Shaping an antibody against a Magnetospirillum lipoprotein

The surface this antibody covers, on a putative lipoprotein from Magnetospirillum, brings together a glycine-rich loop, a stretch of strands and a helix bearing arginines. The binder is an Fv made of VH and VL. All structures and outcomes here are computed, so however plausible a binding effect seems, it has not been measured.

Target: MTRIASVVLFAILAACAPRPEAEPVVVELVFGLSTGRGGDVAAGNWESFLNDVLVRKSPGFTVMDCQGGWMSDGAVVRERCKYVIVMTDRAGLPALAEAVNAYRRRFDQDSVLWMERPCPPDQCRFETGPVLP

Starting design: VH: DVQLQESGPSLVKPSQTLSLTCSVTGDSVTSNGWSWIRKFPGNRLEYMGYVSQDGFTFYNPSLKSRISITRDTSKNQYYLDLNSVTTEDTATYYCANGKLVYWGQGTLVTVSA VL: DIVLTQSPATLSVTPGNSVSLSCRASQSVDKRLHWYQQKSHESPRLLIKFASTRLSGIPSRFSGSGSGTDFTLSINSVETEDFGMYFCQQTGGSLVTFGGGTKLEIK

Predicted starting complex, target first:
Amino acid sequence: MTRIASVVLFAILAACAPRPEAEPVVVELVFGLSTGRGGDVAAGNWESFLNDVLVRKSPGFTVMDCQGGWMSDGAVVRERCKYVIVMTDRAGLPALAEAVNAYRRRFDQDSVLWMERPCPPDQCRFETGPVLP
Amino acid sequence: DVQLQESGPSLVKPSQTLSLTCSVTGDSVTSNGWSWIRKFPGNRLEYMGYVSQDGFTFYNPSLKSRISITRDTSKNQYYLDLNSVTTEDTATYYCANGKLVYWGQGTLVTVSA
Amino acid sequence: DIVLTQSPATLSVTPGNSVSLSCRASQSVDKRLHWYQQKSHESPRLLIKFASTRLSGIPSRFSGSGSGTDFTLSINSVETEDFGMYFCQQTGGSLVTFGGGTKLEIK
């Protein structure tokens, strides 16, 4: 059974003027795929979230499959997840937060892991030519 | 505390639509996800579907062409419509919250000619 | 669909004795297996979530164990109020399913 052929297309439209408000911010998100109702988030429902919500609320993203674990009353509970990386800026964070909140409401999630890292433009960028040291 | 109460007809004729109401108290119908489950004669339970906080629906694939779950926020109610019923749809119908912790008392619906 | 097979179908017991109820899943559900009690003319009551976590207000004589495909609900020193139906339920697949139930009755 062939498992994964993922093609990620980044469509980035950027003005090339570095400013404090335009400083890159990398956001890493972990979306759990388990619910306490209806079962796991099915692949079709994840795809609908991507196409209806995340594509429209971010400048682009990378999605990877993951597995997480947490403690519940002294036992480890495992959960399949989606790990998502978004490079954006401070102005883009509210839209991304709206996408995360929509996911939580749609799939009855208590939380989504949100990690953000401000990143200087010389350390976080899309390279369109040879990478230079 | 959250309380749920099913209401609707106890007898429905074959080929008609079974329509049930769940009245919710102690929580807003928009603050949670809500489910319908049924129990057939012989004690077999079947998950029918749910509606999420933002109105997204999930239906059991075996019912997908016949089932609709909707909400009315002004009445704090949510609904089950099951089209084209047969005698095989005779069951006790329960509403419940999304995590299946709070359940209604159940209502028996008989489908009979 | 994940099929949950409960055994035995009926379990007759004298109050004070201990019993174990089995639930087997057709494929792994990890720890995403939950136990309900349903007494006559009542709605289902969630007892145990995630295989082993007892809900608040559930007596300590109820306990759950297992992971993957094999799960057990144990009732230590059965009381007369414990008689009724017991169902397992899984959330490890894309569709919630329930087991066929075990009837716990007085011997």
């Amino acid at each position: 059974m062939t498992r994964i052929a993922s093609v990620v297309l980044f469509a980035i439209l950027a003005a090339c003027a570095p400013r404090p408000e335009a400083e890159p911010v990398v956001v890493e998100l972990v979306f759990g795929l388990s619910t306490g109702r209806g079962g796991d988030v099915a692949a079709g429902n994840w795809e609908s979230f991507l196409n209806d919500v995340l594509v429209r609320k971010s400048p682009g993203f990378t999605v990877m499959d993951c597995q997480g674990g947490w403690m519940s009353d002294g036992a480890v509970v495992r959960e399949r997840c989606k790990y998502v990386i978004v490079m954006t800026d401070r102005a883009g964070l509210p839209a991304l937060a709206e996408a995360v909140n929509a996911y939580r409401r749609r799939f009855d999630q208590d939380s989504v892991l949100w990690m953000e890292r401000p990143c200087p433009p010389d350390q976080c960028r899309f390279e369109t030519g040879p990478v230079l040291p | 505390d959250v309380q749920l109460q099913e209401s609707g007809p106890s007898l429905v004729k074959p080929s008609q639509t079974l329509s049930l109401t769940c009245s919710v108290t102690g929580d807003s119908v928009t603050s949670n996800g809500w489910s319908w489950i049924r129990k057939f004669p012989g004690n077999r339970l079947e998950y029918m579907g749910y509606v999420s906080q933002d109105g997204f629906t999930f239906y059991n694939p075996s019912l997908k062409s016949r089932i609709s779950i909707t909400r009315d926020t002004s009445k704090n109610q949510y609904y089950l419509d099951l089209n084209s019923v047969t005698t095989e749809d005779t069951a006790t119908y329960y509403c419940a919250n999304g995590k299946l912790v709070y359940w209604g008392q159940g209502t028996l619906v008989t489908v009979s000619a | 669909d994940i099929v949950l097979t409960q055994s035995p179908a009926t379990l007759s017991v004298t109050p004070g004795n201990s019993v174990s109820l089995s639930c087997r899943a057709s494929q792994s559900v990890d720890k995403r297996l939950h136990w309900y009690q349903q007494k006559s003319h009542e709605s289902p009551r969630l007892l145990i979530k995630f295989a082993s976590t007892r809900l608040s207000g559930i007596p300590s004589r109820f306990s759950g164990s297992g992971s993957g495909t094999d799960f057990t609900l144990s009732i230590n020193s059965v009381e007369t109020e414990d008689f009724g139906m017991y169902f397992c339920q899984q959330t490890g697949g894309s569709l919630v399913t329930f087991g066929g139930g075990t009837k716990l009755e007085i011997k």

Numbering runs sequentially along each chain. Binder residues are marked VH or VL, and unmarked residues are the target's. Initially, the second VH binding loop lies against R105 and R106, VH Y50 and VH G98 hydrogen-bond to R37, and VL spans the glycine-rich loop and strands. Each step alters the incumbent, the best design so far, and only swaps that improve on it are carried forward.

Step 1. Does VH S52D/K99Y hurt or help predicted binding?

Prediction: It hurts. VH S52 rests against R106, and VH K99 forms a salt bridge with D110. The variant cannot be placed reliably on the target, so its contacts are unknown. Losing the charge pair is a plausible cost, but either swap could be responsible.

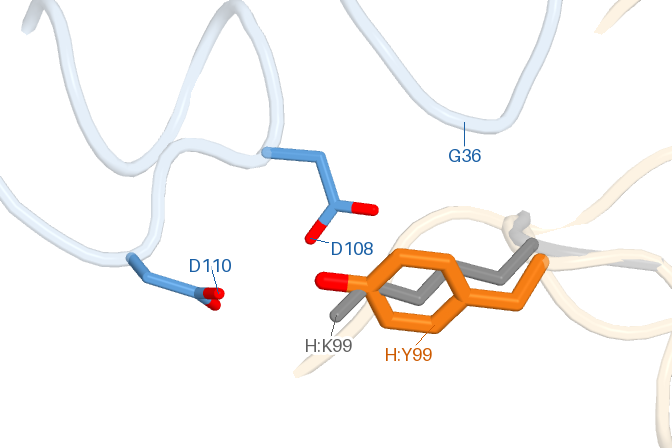
VH K99Y overlaid on the earlier pose near D108 and D110, with the old side chain gray, the new one orange and target residues blue. Throughout, dashed lines are the polar contacts of just the one model drawn; a bond that most other predictions lack is treated as absent in the text.

Step 2. Does VH D54K/K99V undermine what the incumbent does well?

Prediction: Yes, it undermines it. The swaps remove the partners of R106 and D110, respectively, from their salt bridges. No dependable arrangement emerges, though a lysine facing R105 and R106 would probably be repelled.

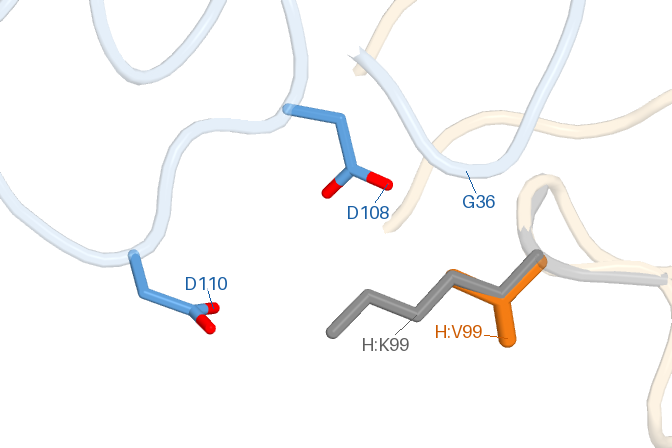
VH K99V overlaid on the earlier pose, with G36, D108 and D110.

Step 3. Does VL S94E/V96T reduce modelled binding?

Prediction: No, it increases it, and this becomes the incumbent. In the third VL loop, VL S94 only grazes D40 and A42, whereas the longer glutamate settles against A42. VL V96 sits against G38, while the similarly sized but polar threonine just brushes R37 and G38. The glutamate's reach may explain the gain, but neither swap is tested alone.

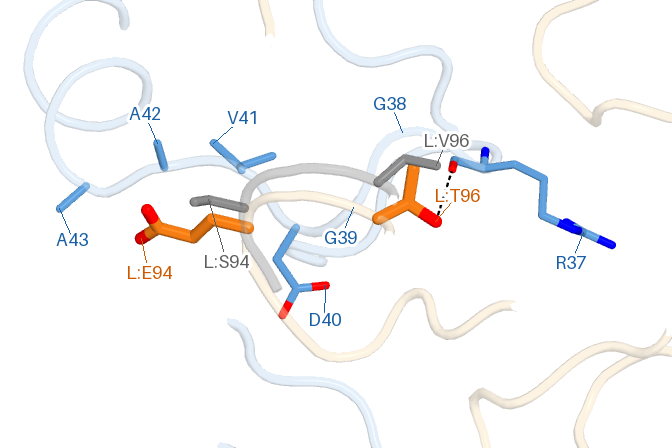
VL S94E/V96T beside the target stretch from R37 to A43.

Step 4. Would VH S52W/VL T96Y be expected to give a better binder?

Prediction: No, a far worse one. VH S52 lies against R106, and VL T96 skims R37 and G38. With bulky rings at both positions, the binder has no trustworthy placement, perhaps because there is too little room for them.

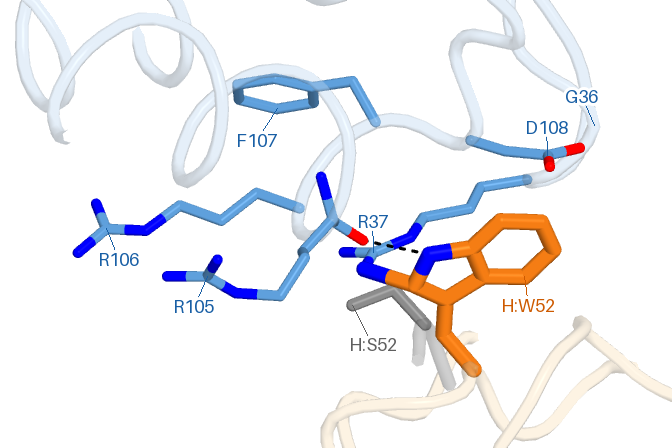
VH S52W with R37, R105, R106 and F107.

Step 5. Is VH F56L/VL E94D a favourable change for predicted binding?

Prediction: No, it is strongly unfavourable. VH F56 lies against N45 and R106, and VL E94 against A42. The variant's contacts are uncertain. Both swaps look conservative, yet leucine lacks a flat face to offer arginine, and aspartate shortens the acid's reach.

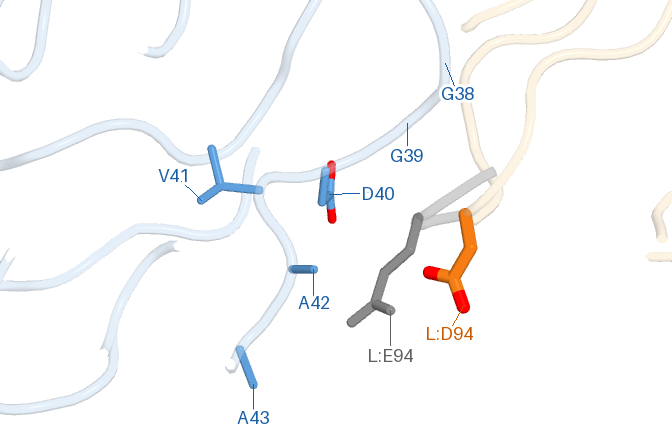
VL E94D near D40, A42 and A43.

Step 6. Is VH D54Q/K99P expected to help binding or hurt it?

Prediction: It hurts badly. In this incumbent, VH D54 leans on R105 and VH K99 only brushes R37. The variant finds no convincing fit. Glutamine removes a negative charge near the helix's arginines, and proline may distort the backbone of the third VH loop.

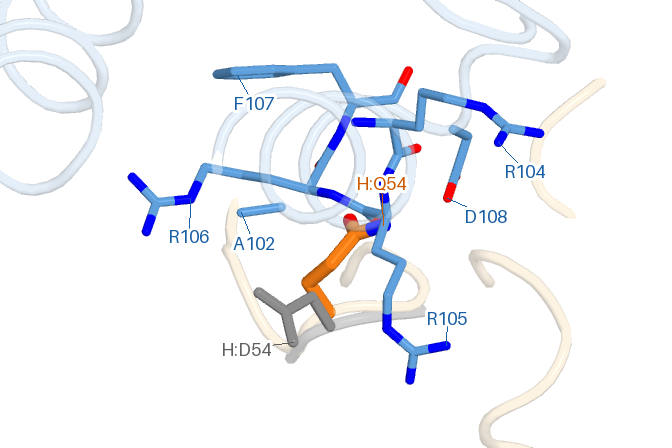
VH D54Q overlaid on the earlier pose near R105 and R106.

Step 7. Does VH F56M/VL T53Y undercut the incumbent's strengths?

Prediction: Yes, it undercuts them. Methionine keeps the contacts with N45 and R106 and adds F107, while tyrosine trades a hydrogen bond to S72 for contact with D73. Elsewhere, VH Q53 gains a hydrogen bond to D108 and VL K49 a salt bridge with D73, but VH G98 loses its backbone hydrogen bond with R37. The lost bonds may matter more than the additions.

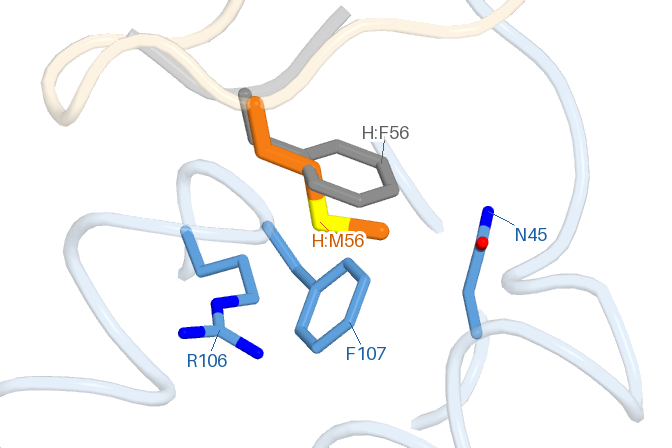
VH F56M with N45, R106 and F107.

Step 8. Does VH F58T/VL T53Q weaken computed binding?

Prediction: No, binding roughly holds, and the incumbent stays. The new VH threonine hydrogen-bonds to N45, which phenylalanine hardly reached, and VH F56 gains contact with F107. The VL glutamine gives up the hydrogen bond to S72, so gain and loss may cancel.

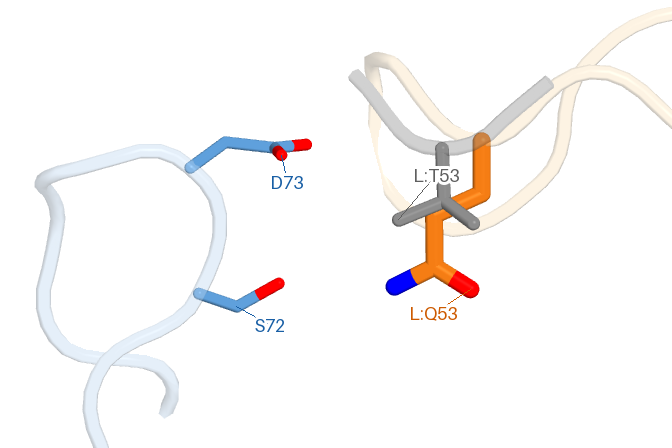
VL T53Q beside S72 and D73.

Step 9. Should we expect a better binder from VL S52H?

Prediction: No, an equivalent one, so the swap is dropped. A glancing contact with D73 becomes a glancing contact with A75, as suits a position at the rim. VL K31 gains a hydrogen bond to the V76 backbone, while VL R32 loses its bond to the R78 backbone.

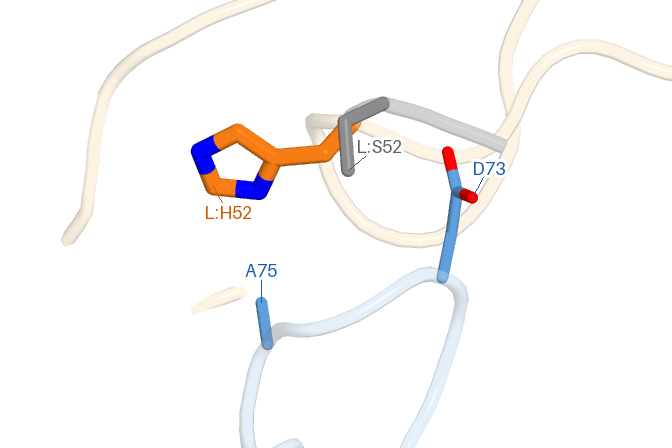
VL S52H with D73 and A75.

Step 10. Does VH F56R/K99D favour modelled binding?

Prediction: No, it is very unfavourable. The ring against N45 and R106 goes, as does the lysine grazing R37, and no reliable complex results. Like charges may be the trouble, with arginine facing R106 and aspartate potentially near D108 and D110.

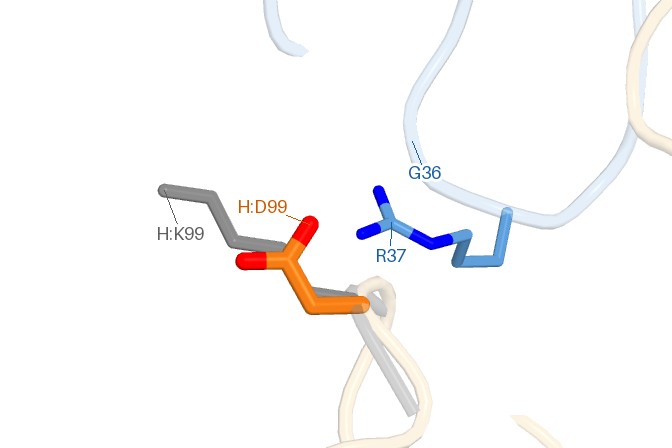
VH K99D overlaid on the earlier pose beside G36 and R37.

Step 11. Does VL G92W hurt or help computed binding?

Prediction: It helps, giving a new incumbent. The glycine scarcely meets D40, whereas tryptophan lies against R80 and adds a backbone hydrogen bond to it. VL K31 gains contact with A75, and VL R32 exchanges its bond to the R78 backbone for a salt bridge with D40. This lone swap earns the credit, probably because a broad aromatic ring suits the flat, charged end of arginine.

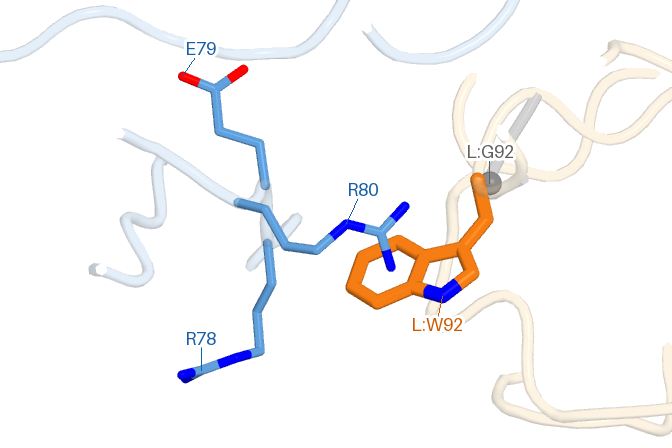
VL G92W with R78, E79 and R80.

Step 12. Does VH G98Q/VL K49E undermine what the incumbent achieves?

Prediction: No, it builds on it, and both swaps are kept. VH G98 and the framework residue VL K49 make only faint contact with R37 in the incumbent. Glutamine restores the backbone hydrogen bond with R37 and reaches D108, while glutamate forms a salt bridge with R37. VH K99 and VL L46 also engage that arginine, although VH D54 leaves R105. Turning likely repulsion into attraction makes chemical sense, but the swaps' contributions cannot be separated.

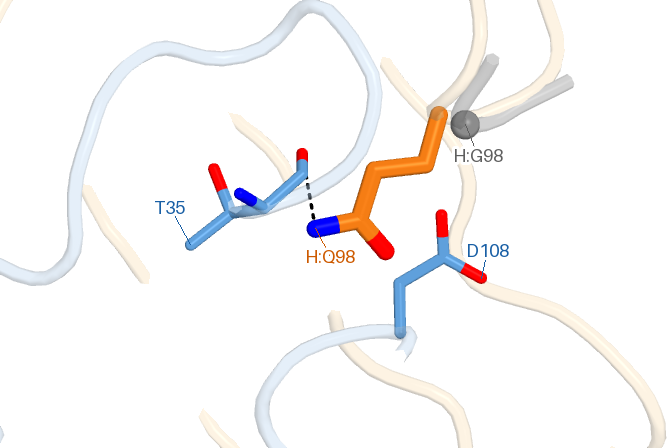
VH G98Q with T35 and D108.

Step 13. Does VL D30N/T96I reduce predicted binding?

Prediction: Yes, sharply. The local contacts do not explain it, since asparagine preserves the packing and hydrogen bond at R78, and isoleucine still meets G38. Elsewhere, VH Y47 loses contact with G38, VH Q98 its backbone bond with R37, and VH L100 its packing against R37. The larger isoleucine may displace this target loop, though losing the aspartate's charge could also matter.

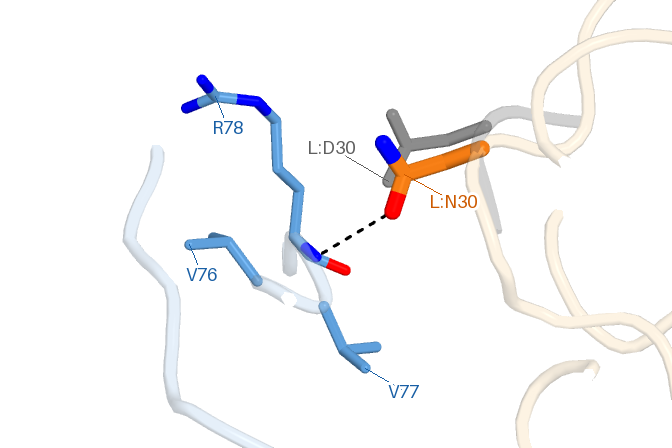
VL D30N beside V76, V77 and R78.

Step 14. Would choosing VH F56Y give a better predicted binder?

Prediction: No, a comparable one, and the incumbent stands. Tyrosine stays against R106 but loses N45, while VH D54 regains R105. Keeping an aromatic ring seems sufficient here, with no evident benefit from the hydroxyl.

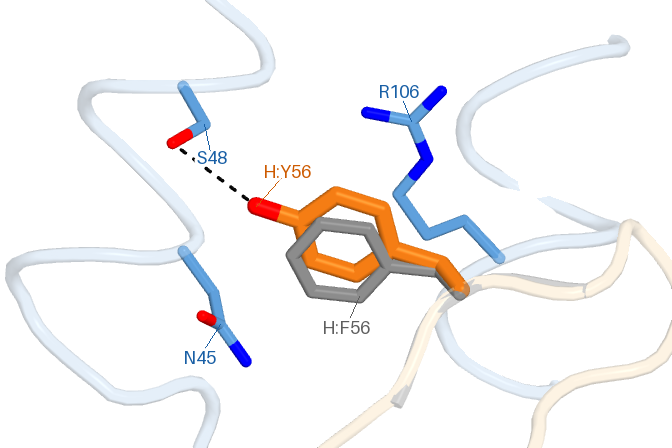
VH F56Y with N45, S48 and R106.

Step 15. Is VL F50V/S52T favourable for modelled binding?

Prediction: It is about neutral, and is not adopted. Valine keeps the contact with V77 but loses W70, and threonine, like serine, only skirts D73, now brushing S72 as well. New contact between VL K31 and V77 may offset the missing ring.

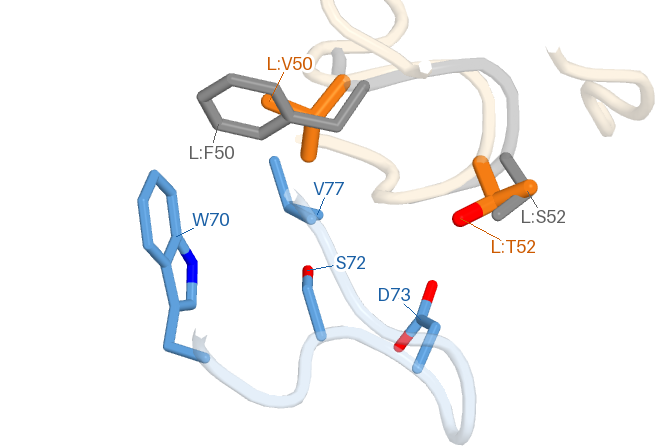
VL F50V/S52T with W70, S72, D73 and V77.

The best design overall comes from step 12 and carries VH G98Q and VL K49E/G92W/S94E/V96T. It is predicted to be far better than the start, with moderate confidence in its modelled interface.

Final design: VH: DVQLQESGPSLVKPSQTLSLTCSVTGDSVTSNGWSWIRKFPGNRLEYMGYVSQDGFTFYNPSLKSRISITRDTSKNQYYLDLNSVTTEDTATYYCANQKLVYWGQGTLVTVSA VL: DIVLTQSPATLSVTPGNSVSLSCRASQSVDKRLHWYQQKSHESPRLLIEFASTRLSGIPSRFSGSGSGTDFTLSINSVETEDFGMYFCQQTWGELTTFGGGTKLEIK

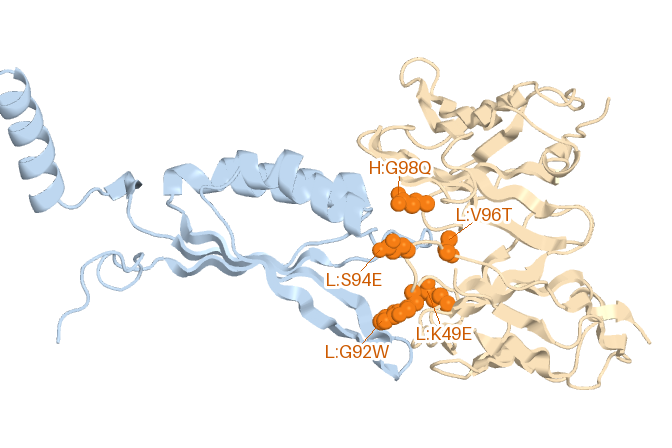
The whole final complex, with the target pale blue, the binder pale orange and side chains that differ from the start as orange spheres.

The predictions favour a binder that surrounds R37. That means an acid at VL 49, backbone hydrogen bonds from VH Q98 and VH K99, and packing from VH L100 and VL residues L46, H34, Q89 and T91. Nearby, they favour tryptophan at VL 92 against R80, the only gain traced to a single swap, along with glutamate at VL 94 against A42 and a compact side chain at VL 96 beside G38.

Facing R106, they favour a small residue at VH 52, an acid at VH 54 and an aromatic ring at VH 56, with lysine at VH 99 pairing with D108. VL 50 and VL 52 appear more tolerant. The warnings all come from paired swaps, so they are tentative: avoid bulk at VH 52 or VL 96, avoid losing the ring at VH 56 or the charges at VH 54 and VH 99, and distrust new contacts that come at the expense of the backbone bond with R37.